# Side-chain requirements for a minibinder against the NrdR ATP-cone domain

A protein surface that mixes exposed hydrocarbon with charged side chains poses a double problem: a binder must cover the nonpolar groups without stripping water from charges it cannot pair. The site considered here, on the ATP-cone domain of the transcriptional repressor NrdR from Halomicrobium mukohataei, is such a surface. It was examined with variants of a three-helix minibinder. All structures and changes in binding described below were predicted by computation, and none was observed experimentally.

Target sequence: LQVKKRDGTIESFDRQKLRAGIERAVEKRDVTETTVTALVDDVESELQGREARIVSSSLIGELVSESLRTLDKVAYIRFVSVYKAFSEPQE

Starting binder: SMEEELRRANQAFGAAMLEVLEILLEEDPNNRVYRKGYNLMKKAKEEGDAKKFFKALQEFIKAV

The binder had 64 residues, so higher numbers always denote the target, and lower-numbered target residues are identified as such. Initially, binder helix 1 laid F13, M17, V20, L21, I23 and L24 across target K73, V74, Y76, I77 and V80, while E19 formed a salt bridge with R69. Binder Y34 in helix 2, L57, F60 and I61 in helix 3, and the terminal V64 completed the interface. Each variant was compared with the parent sequence, the best design up to that point, and changes were carried forward only where stated.

## The contact faces of helices 1 and 3

The first variant combined N to I at position 10 with I to Y at position 23, and was expected to leave affinity about the same. I10 found target F86, where asparagine had no stable partner, and Y23 lay against K73 as isoleucine had. Added nonpolar contact therefore did not guarantee a predicted gain.

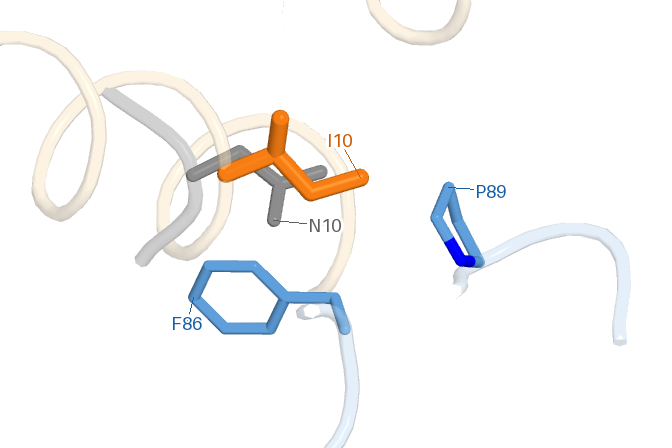
N to I at position 10 beside target F86 and P89, with the old side chain gray, the new one orange and target residues blue. Dashes in these pictures mark polar contacts in a single prediction; the discussion ignores those that don't recur across predictions.

F to V at position 60 was expected to reduce affinity greatly. The phenylalanine in helix 3 had rested on target I77, and with valine the binder could not be placed reliably. A short, branched side chain probably could not span the same space, and may also have supported the helix less well.

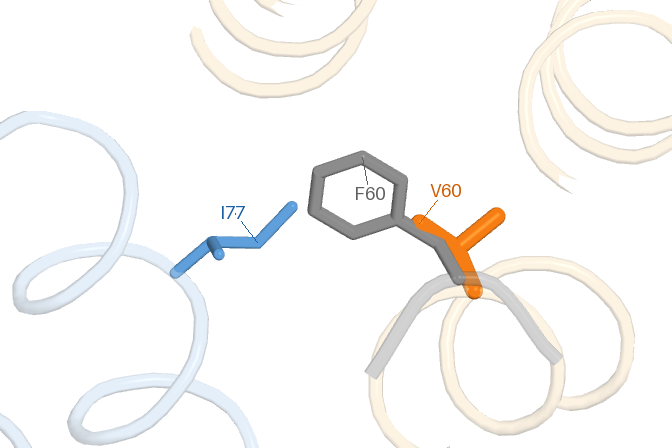
F to V at position 60, shown with target I77.

Changing Q to Y at position 58 and I to Y at position 61 left the expected affinity essentially unaltered. Q58 had only grazed target S81, whereas Y58 reached F86. Y61 preserved the contact with R78 and added V82 and F86. The rings were accommodated, but their wider coverage brought no evident advantage.

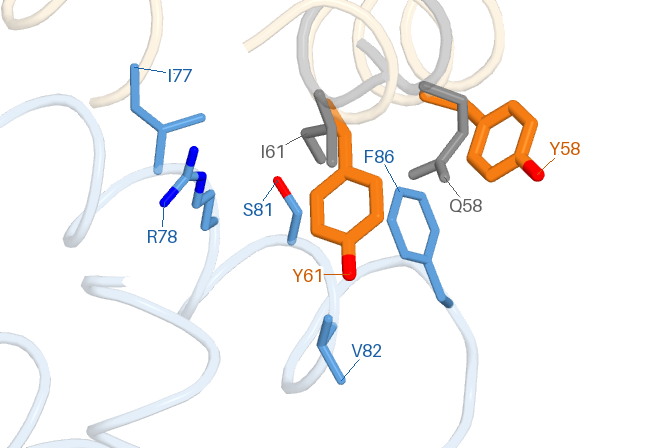
Q to Y at position 58 and I to Y at position 61, near target R78, S81, V82 and F86.

A variant with E to Y at position 19 and F to A at position 54 was expected to reduce affinity. Y19 gave up the salt bridge to target R69 and found no lasting replacement, although A54 gained contact with F86. Binder Y34 also left V74, and V64 lost its backbone hydrogen bond to R78. The missing charge pair was a plausible cause, but the changes were not separated.

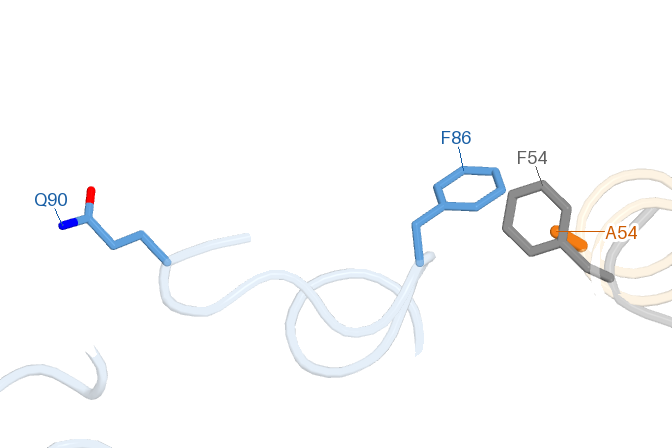
F to A at position 54, with target F86 and Q90.

Together, I to E at position 23 and F to M at position 54 were expected to enhance affinity, and both entered the parent sequence. E23 still lay against target K73 and took over the R69 salt bridge from E19, while binder E27 paired with K73. Glutamate plausibly suited this basic edge because its methylene groups can lie along a lysine while its carboxylate reaches an arginine. Position 54 had no stable target contact before or after, although an indirect contribution could not be excluded.

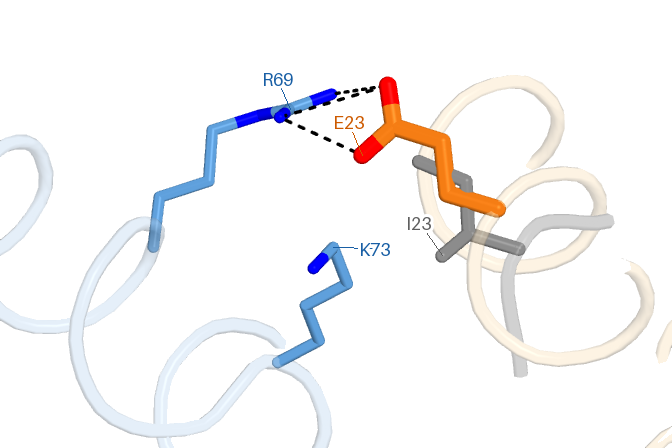
I to E at position 23, with target R69 and K73.

F to M at position 60, paired with I to S at position 61, was expected to preserve affinity. M60 maintained the contact with target I77, suggesting that a long, flexible side chain could replace the ring where valine could not. S61 exchanged packing against R78 for a hydrogen bond to S81. Elsewhere, binder R7 paired with E91 while E23 lost R69, so gains and losses may have cancelled.

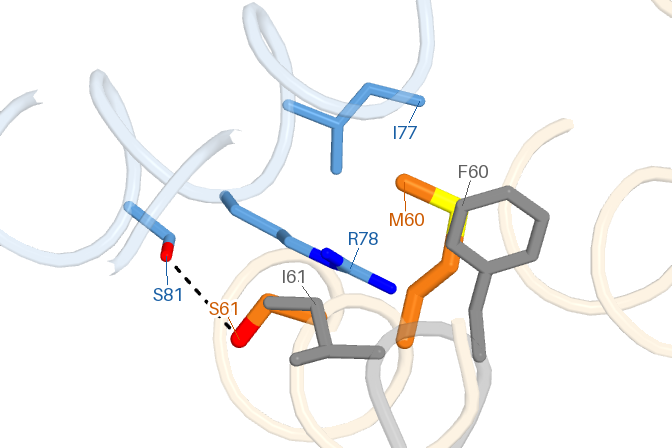
F to M at position 60 and I to S at position 61, beside target I77, R78 and S81.

The combination of M to Y at position 17 and E to W at position 23 was expected to reduce affinity sharply. No dependable bound arrangement emerged. M17 had fitted among target Y76, I77 and V80, where a rigid ring may have been too unyielding, and tryptophan removed the charge that had paired with R69. Either change could have been responsible.

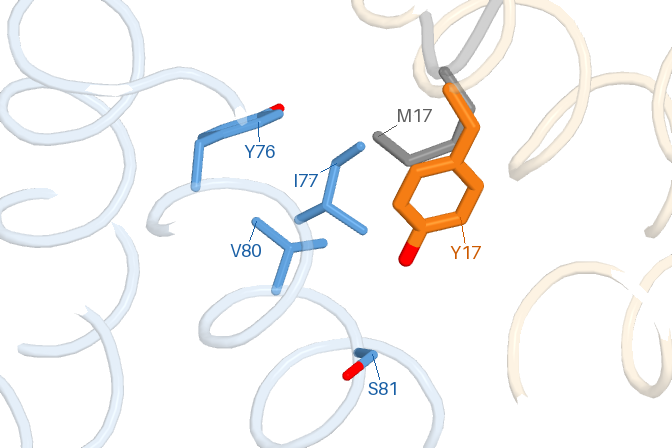
M to Y at position 17, among target Y76, I77, V80 and S81.

On its own, L to W at position 24 was expected to reduce affinity greatly. Leucine had sat against target K73 and V74, and the tryptophan variant yielded no trustworthy model of the complex. The simplest inference was that this site lacked room for an indole ring.

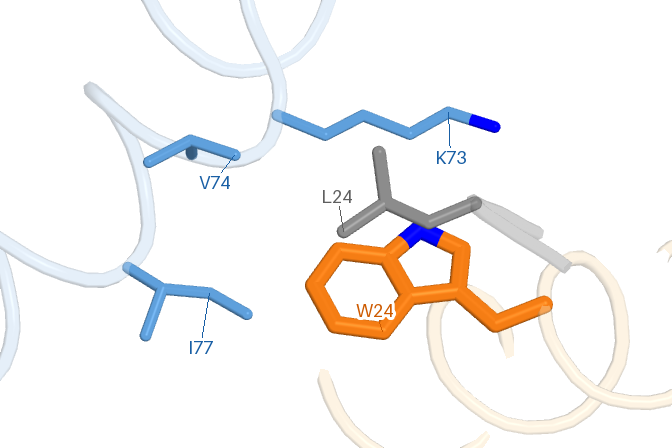
L to W at position 24, with target K73, V74 and I77.

## The binder's ends and the target's C-terminal loop

L to R at position 6 was expected to enhance affinity slightly and was carried forward. Arginine lay against target P89 as leucine had, and binder A50 gained contact with E91. A positive charge may have suited a loop bearing E88 and E91, although no new salt bridge appeared in this model.

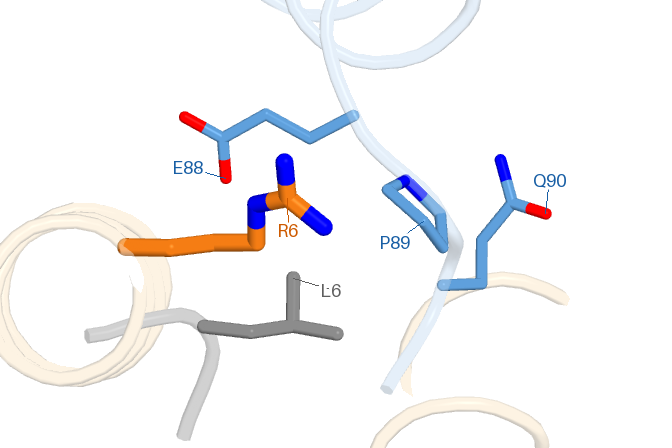
L to R at position 6, near target E88, P89 and Q90.

With K to H at position 51 and V to Y at position 64, the variant was expected to have greatly reduced affinity. H51 lost only a marginal approach to target Q90 and E91, and Y64 retained valine's contacts with V74 and R78. However, binder L24 and Y34 both lost V74, suggesting that the terminal ring disturbed neighbouring packing. Binder R6 also paired with E88 but approached the target's own R6, a possible source of repulsion.

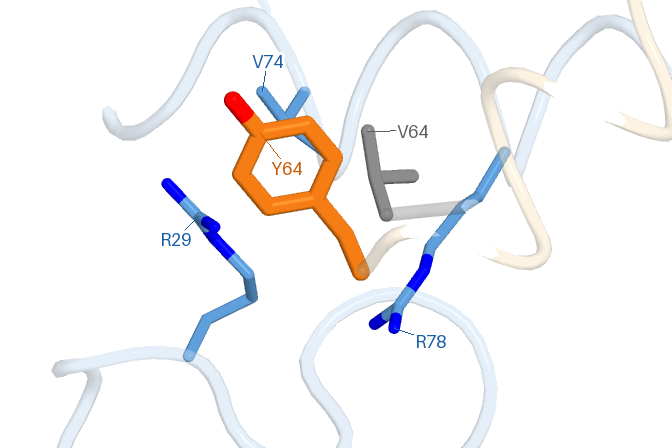
V to Y at position 64, with target residues R29, V74 and R78.

Little difference in affinity was expected from N to I at position 10 combined with Q to M at position 58. In this parent sequence, N10 hydrogen-bonded to target K84 and touched E91, whereas I10 lay against F86. M58 had no persistent partner. Polar and nonpolar contacts with the loop appeared roughly interchangeable.

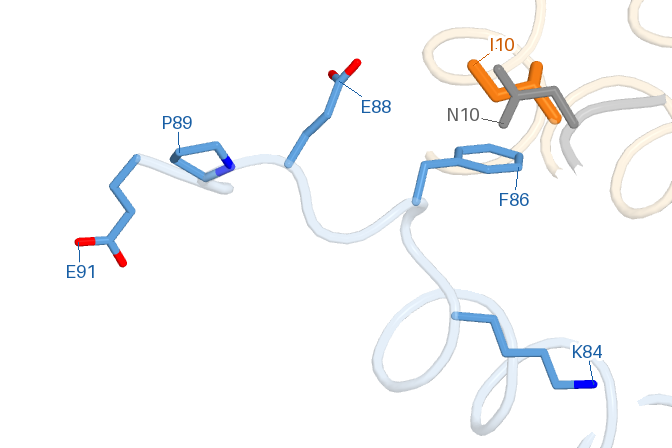
N to I at position 10, shown with target K84, F86 and E91.

Changing A to Y at position 9 and M to A at position 54 was expected neither to enhance nor to reduce affinity appreciably. Where alanine had scarcely reached the loop, Y9 covered target A85, F86 and P89 and hydrogen-bonded to the A85 backbone. Meanwhile, binder positions 10, 13 and 54 all lost contact with K84, which may have offset any benefit.

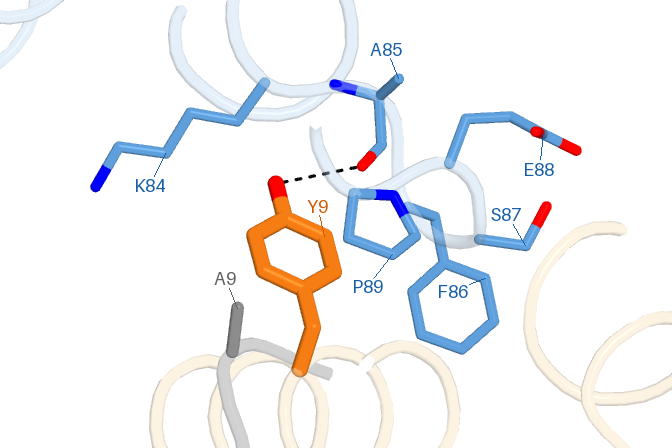
A to Y at position 9, alongside the target loop from K84 to P89.

## The nonpolar centre and its margins

A to L at position 16, together with L to Q at position 24, was expected to reduce affinity severely. L16 made fuller contact with target Y76 than alanine had, but Q24 only skimmed K73 and V74, and binder L21 lost I77. Position 24 was the likelier cause, since a polar amide is a poor substitute for leucine against hydrocarbon.

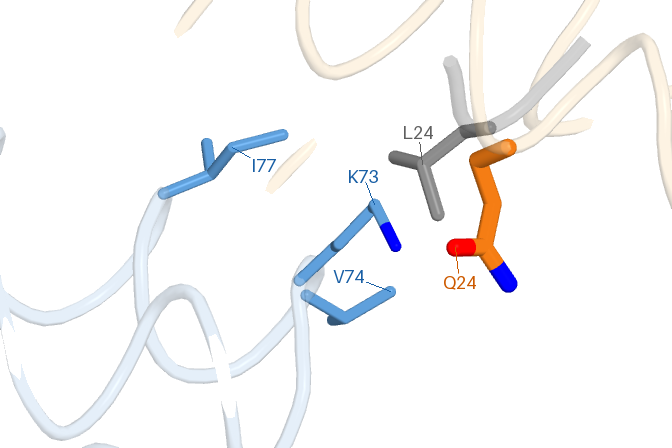
L to Q at position 24, beside target K73, V74 and I77.

The changes F to D at position 13 and A to D at position 50 were expected to reduce affinity. The binder shifted, with D13 meeting target A85 and F86 instead of V80 and K84, D50 leaving E91, and M17 losing Y76. Loss of aromatic packing and added negative charge near an acidic loop could both have contributed.

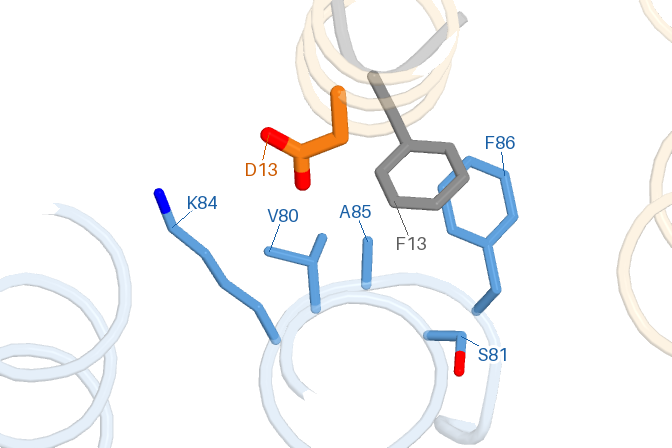
F to D at position 13, with target V80, K84, A85 and F86.

Taken alone, Q to M at position 58 was expected to have little effect on affinity. Glutamine had merely brushed target S81, and methionine made no stable contact, consistent with a peripheral position.

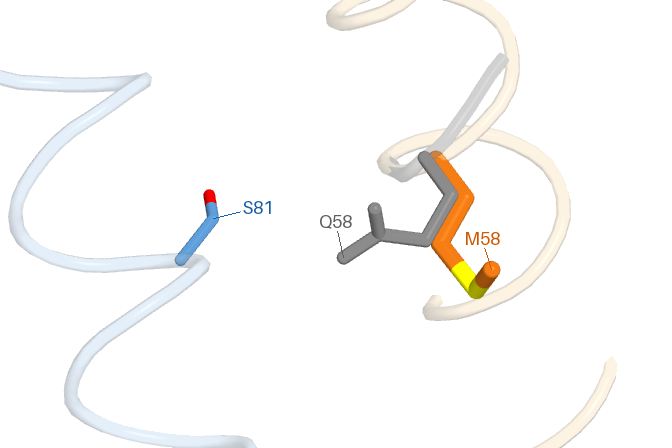
Q to M at position 58, near target S81.

A variant carrying A to K at position 9 and K to F at position 45 was expected to match the parent sequence in affinity. K9 formed a salt bridge with target E88 but also approached target R6, so attraction and repulsion may have balanced. F45, unlike the lysine before it, reached E91, while binder N10 lost its hydrogen bond to K84.

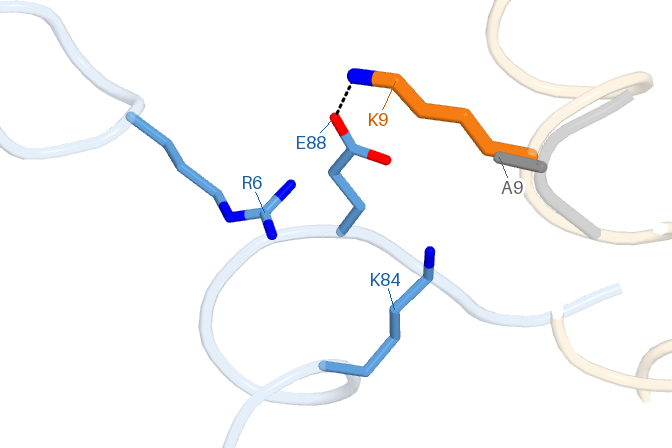
A to K at position 9, with target residues R6, K84 and E88.

## Around the target helix from K73 to R78

A to L at position 16 and V to T at position 64 were jointly expected to enhance affinity slightly, and both were retained. L16 settled against target Y76, which alanine had hardly reached, although M17 lost that contact. Threonine, similar in shape to valine, kept the packing against V74 and the backbone hydrogen bond to R78, while its hydroxyl also bonded to that arginine. Neither change could be credited alone.

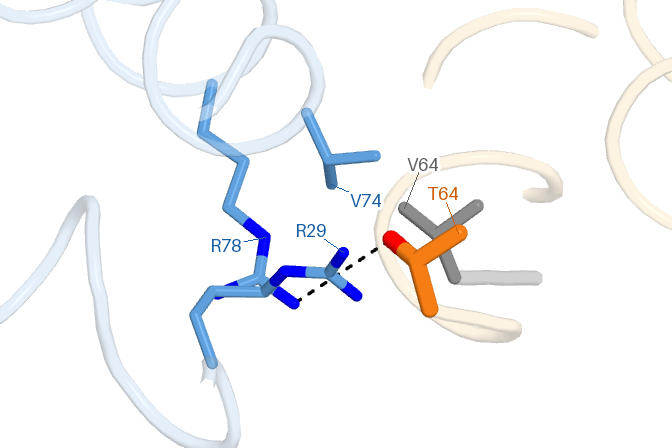
V to T at position 64, with target residues R29, V74 and R78.

Combining V to Q at position 20 with L to W at position 24 was expected to reduce affinity greatly, and left the binder's placement uncertain. V20 had nestled among target K73, Y76 and I77, next to the contact of L24 with K73 and V74. Because W24 alone had been similarly damaging in an earlier parent sequence, the cost of Q20 remained unknown.

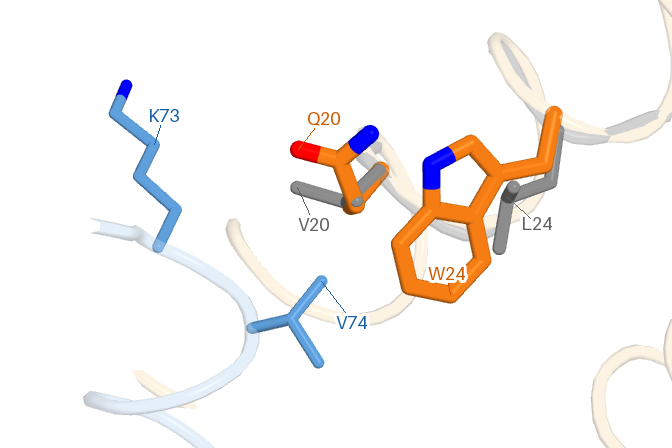
V to Q at position 20 and L to W at position 24 near target K73 and V74, with the old binder superimposed on the new pose.

N to I at position 10, with T to V at position 64, was expected to leave affinity about the same. I10 kept target F86 but not E91, and V64 lost the side-chain hydrogen bond to R78 while retaining the backbone one. The hydroxyl thus seemed dispensable, unless I10 compensated for its removal.

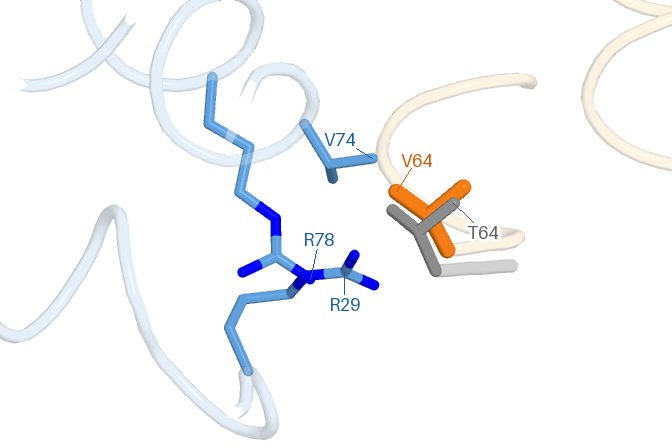
T to V at position 64, beside target residues R29, V74 and R78.

## The interface as a whole

The best design carried R6, L16, E23, M54 and T64, which together were expected to enhance affinity greatly over the starting binder. In its confidently modelled interface, binder R6 paired with target E88, both E19 and E23 paired with R69, and M54 joined N10, F13, A50 and F53 around F86.

Final binder: SMEEERRRANQAFGALMLEVLEELLEEDPNNRVYRKGYNLMKKAKEEGDAKKFMKALQEFIKAT

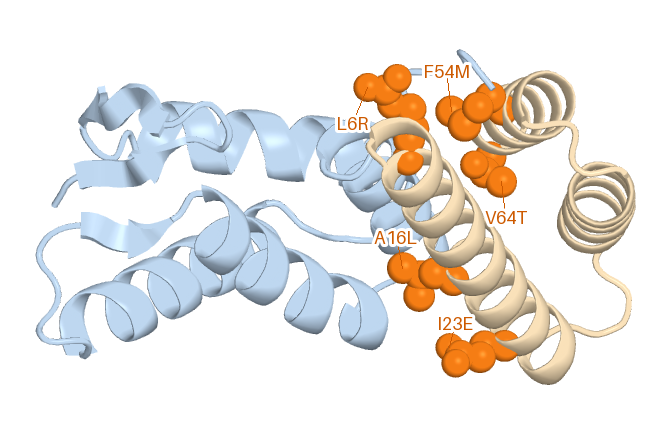
The final complex, with the target pale blue, the binder pale orange and side chains that differ from the start as orange spheres.

The predictions favored a closely fitted nonpolar centre, with binder F13, L16, M17, V20, L21, L24 and F60 covering target V74, Y76, I77 and V80. Single changes gave the clearest evidence at position 24, which preferred leucine to tryptophan, and position 60, which preferred phenylalanine to valine; methionine was tolerated at 60 in a paired change. Around this centre, the models favored glutamates at 19, 23 and 27 facing target R69 and K73, a compact valine or threonine at 64 beside V74 and R78, and, more weakly, arginine at 6 near the acidic loop.

The predictions argued against a bulky or polar residue at 24 and a short one at 60. Less certainly, since these came in pairs, they also disfavored aspartate at 13, tyrosine at 17, 19 or 64, and tryptophan at 23. Positions 9, 10, 58 and 61 accepted varied side chains, but extending them toward the target loop offered little predicted gain in affinity.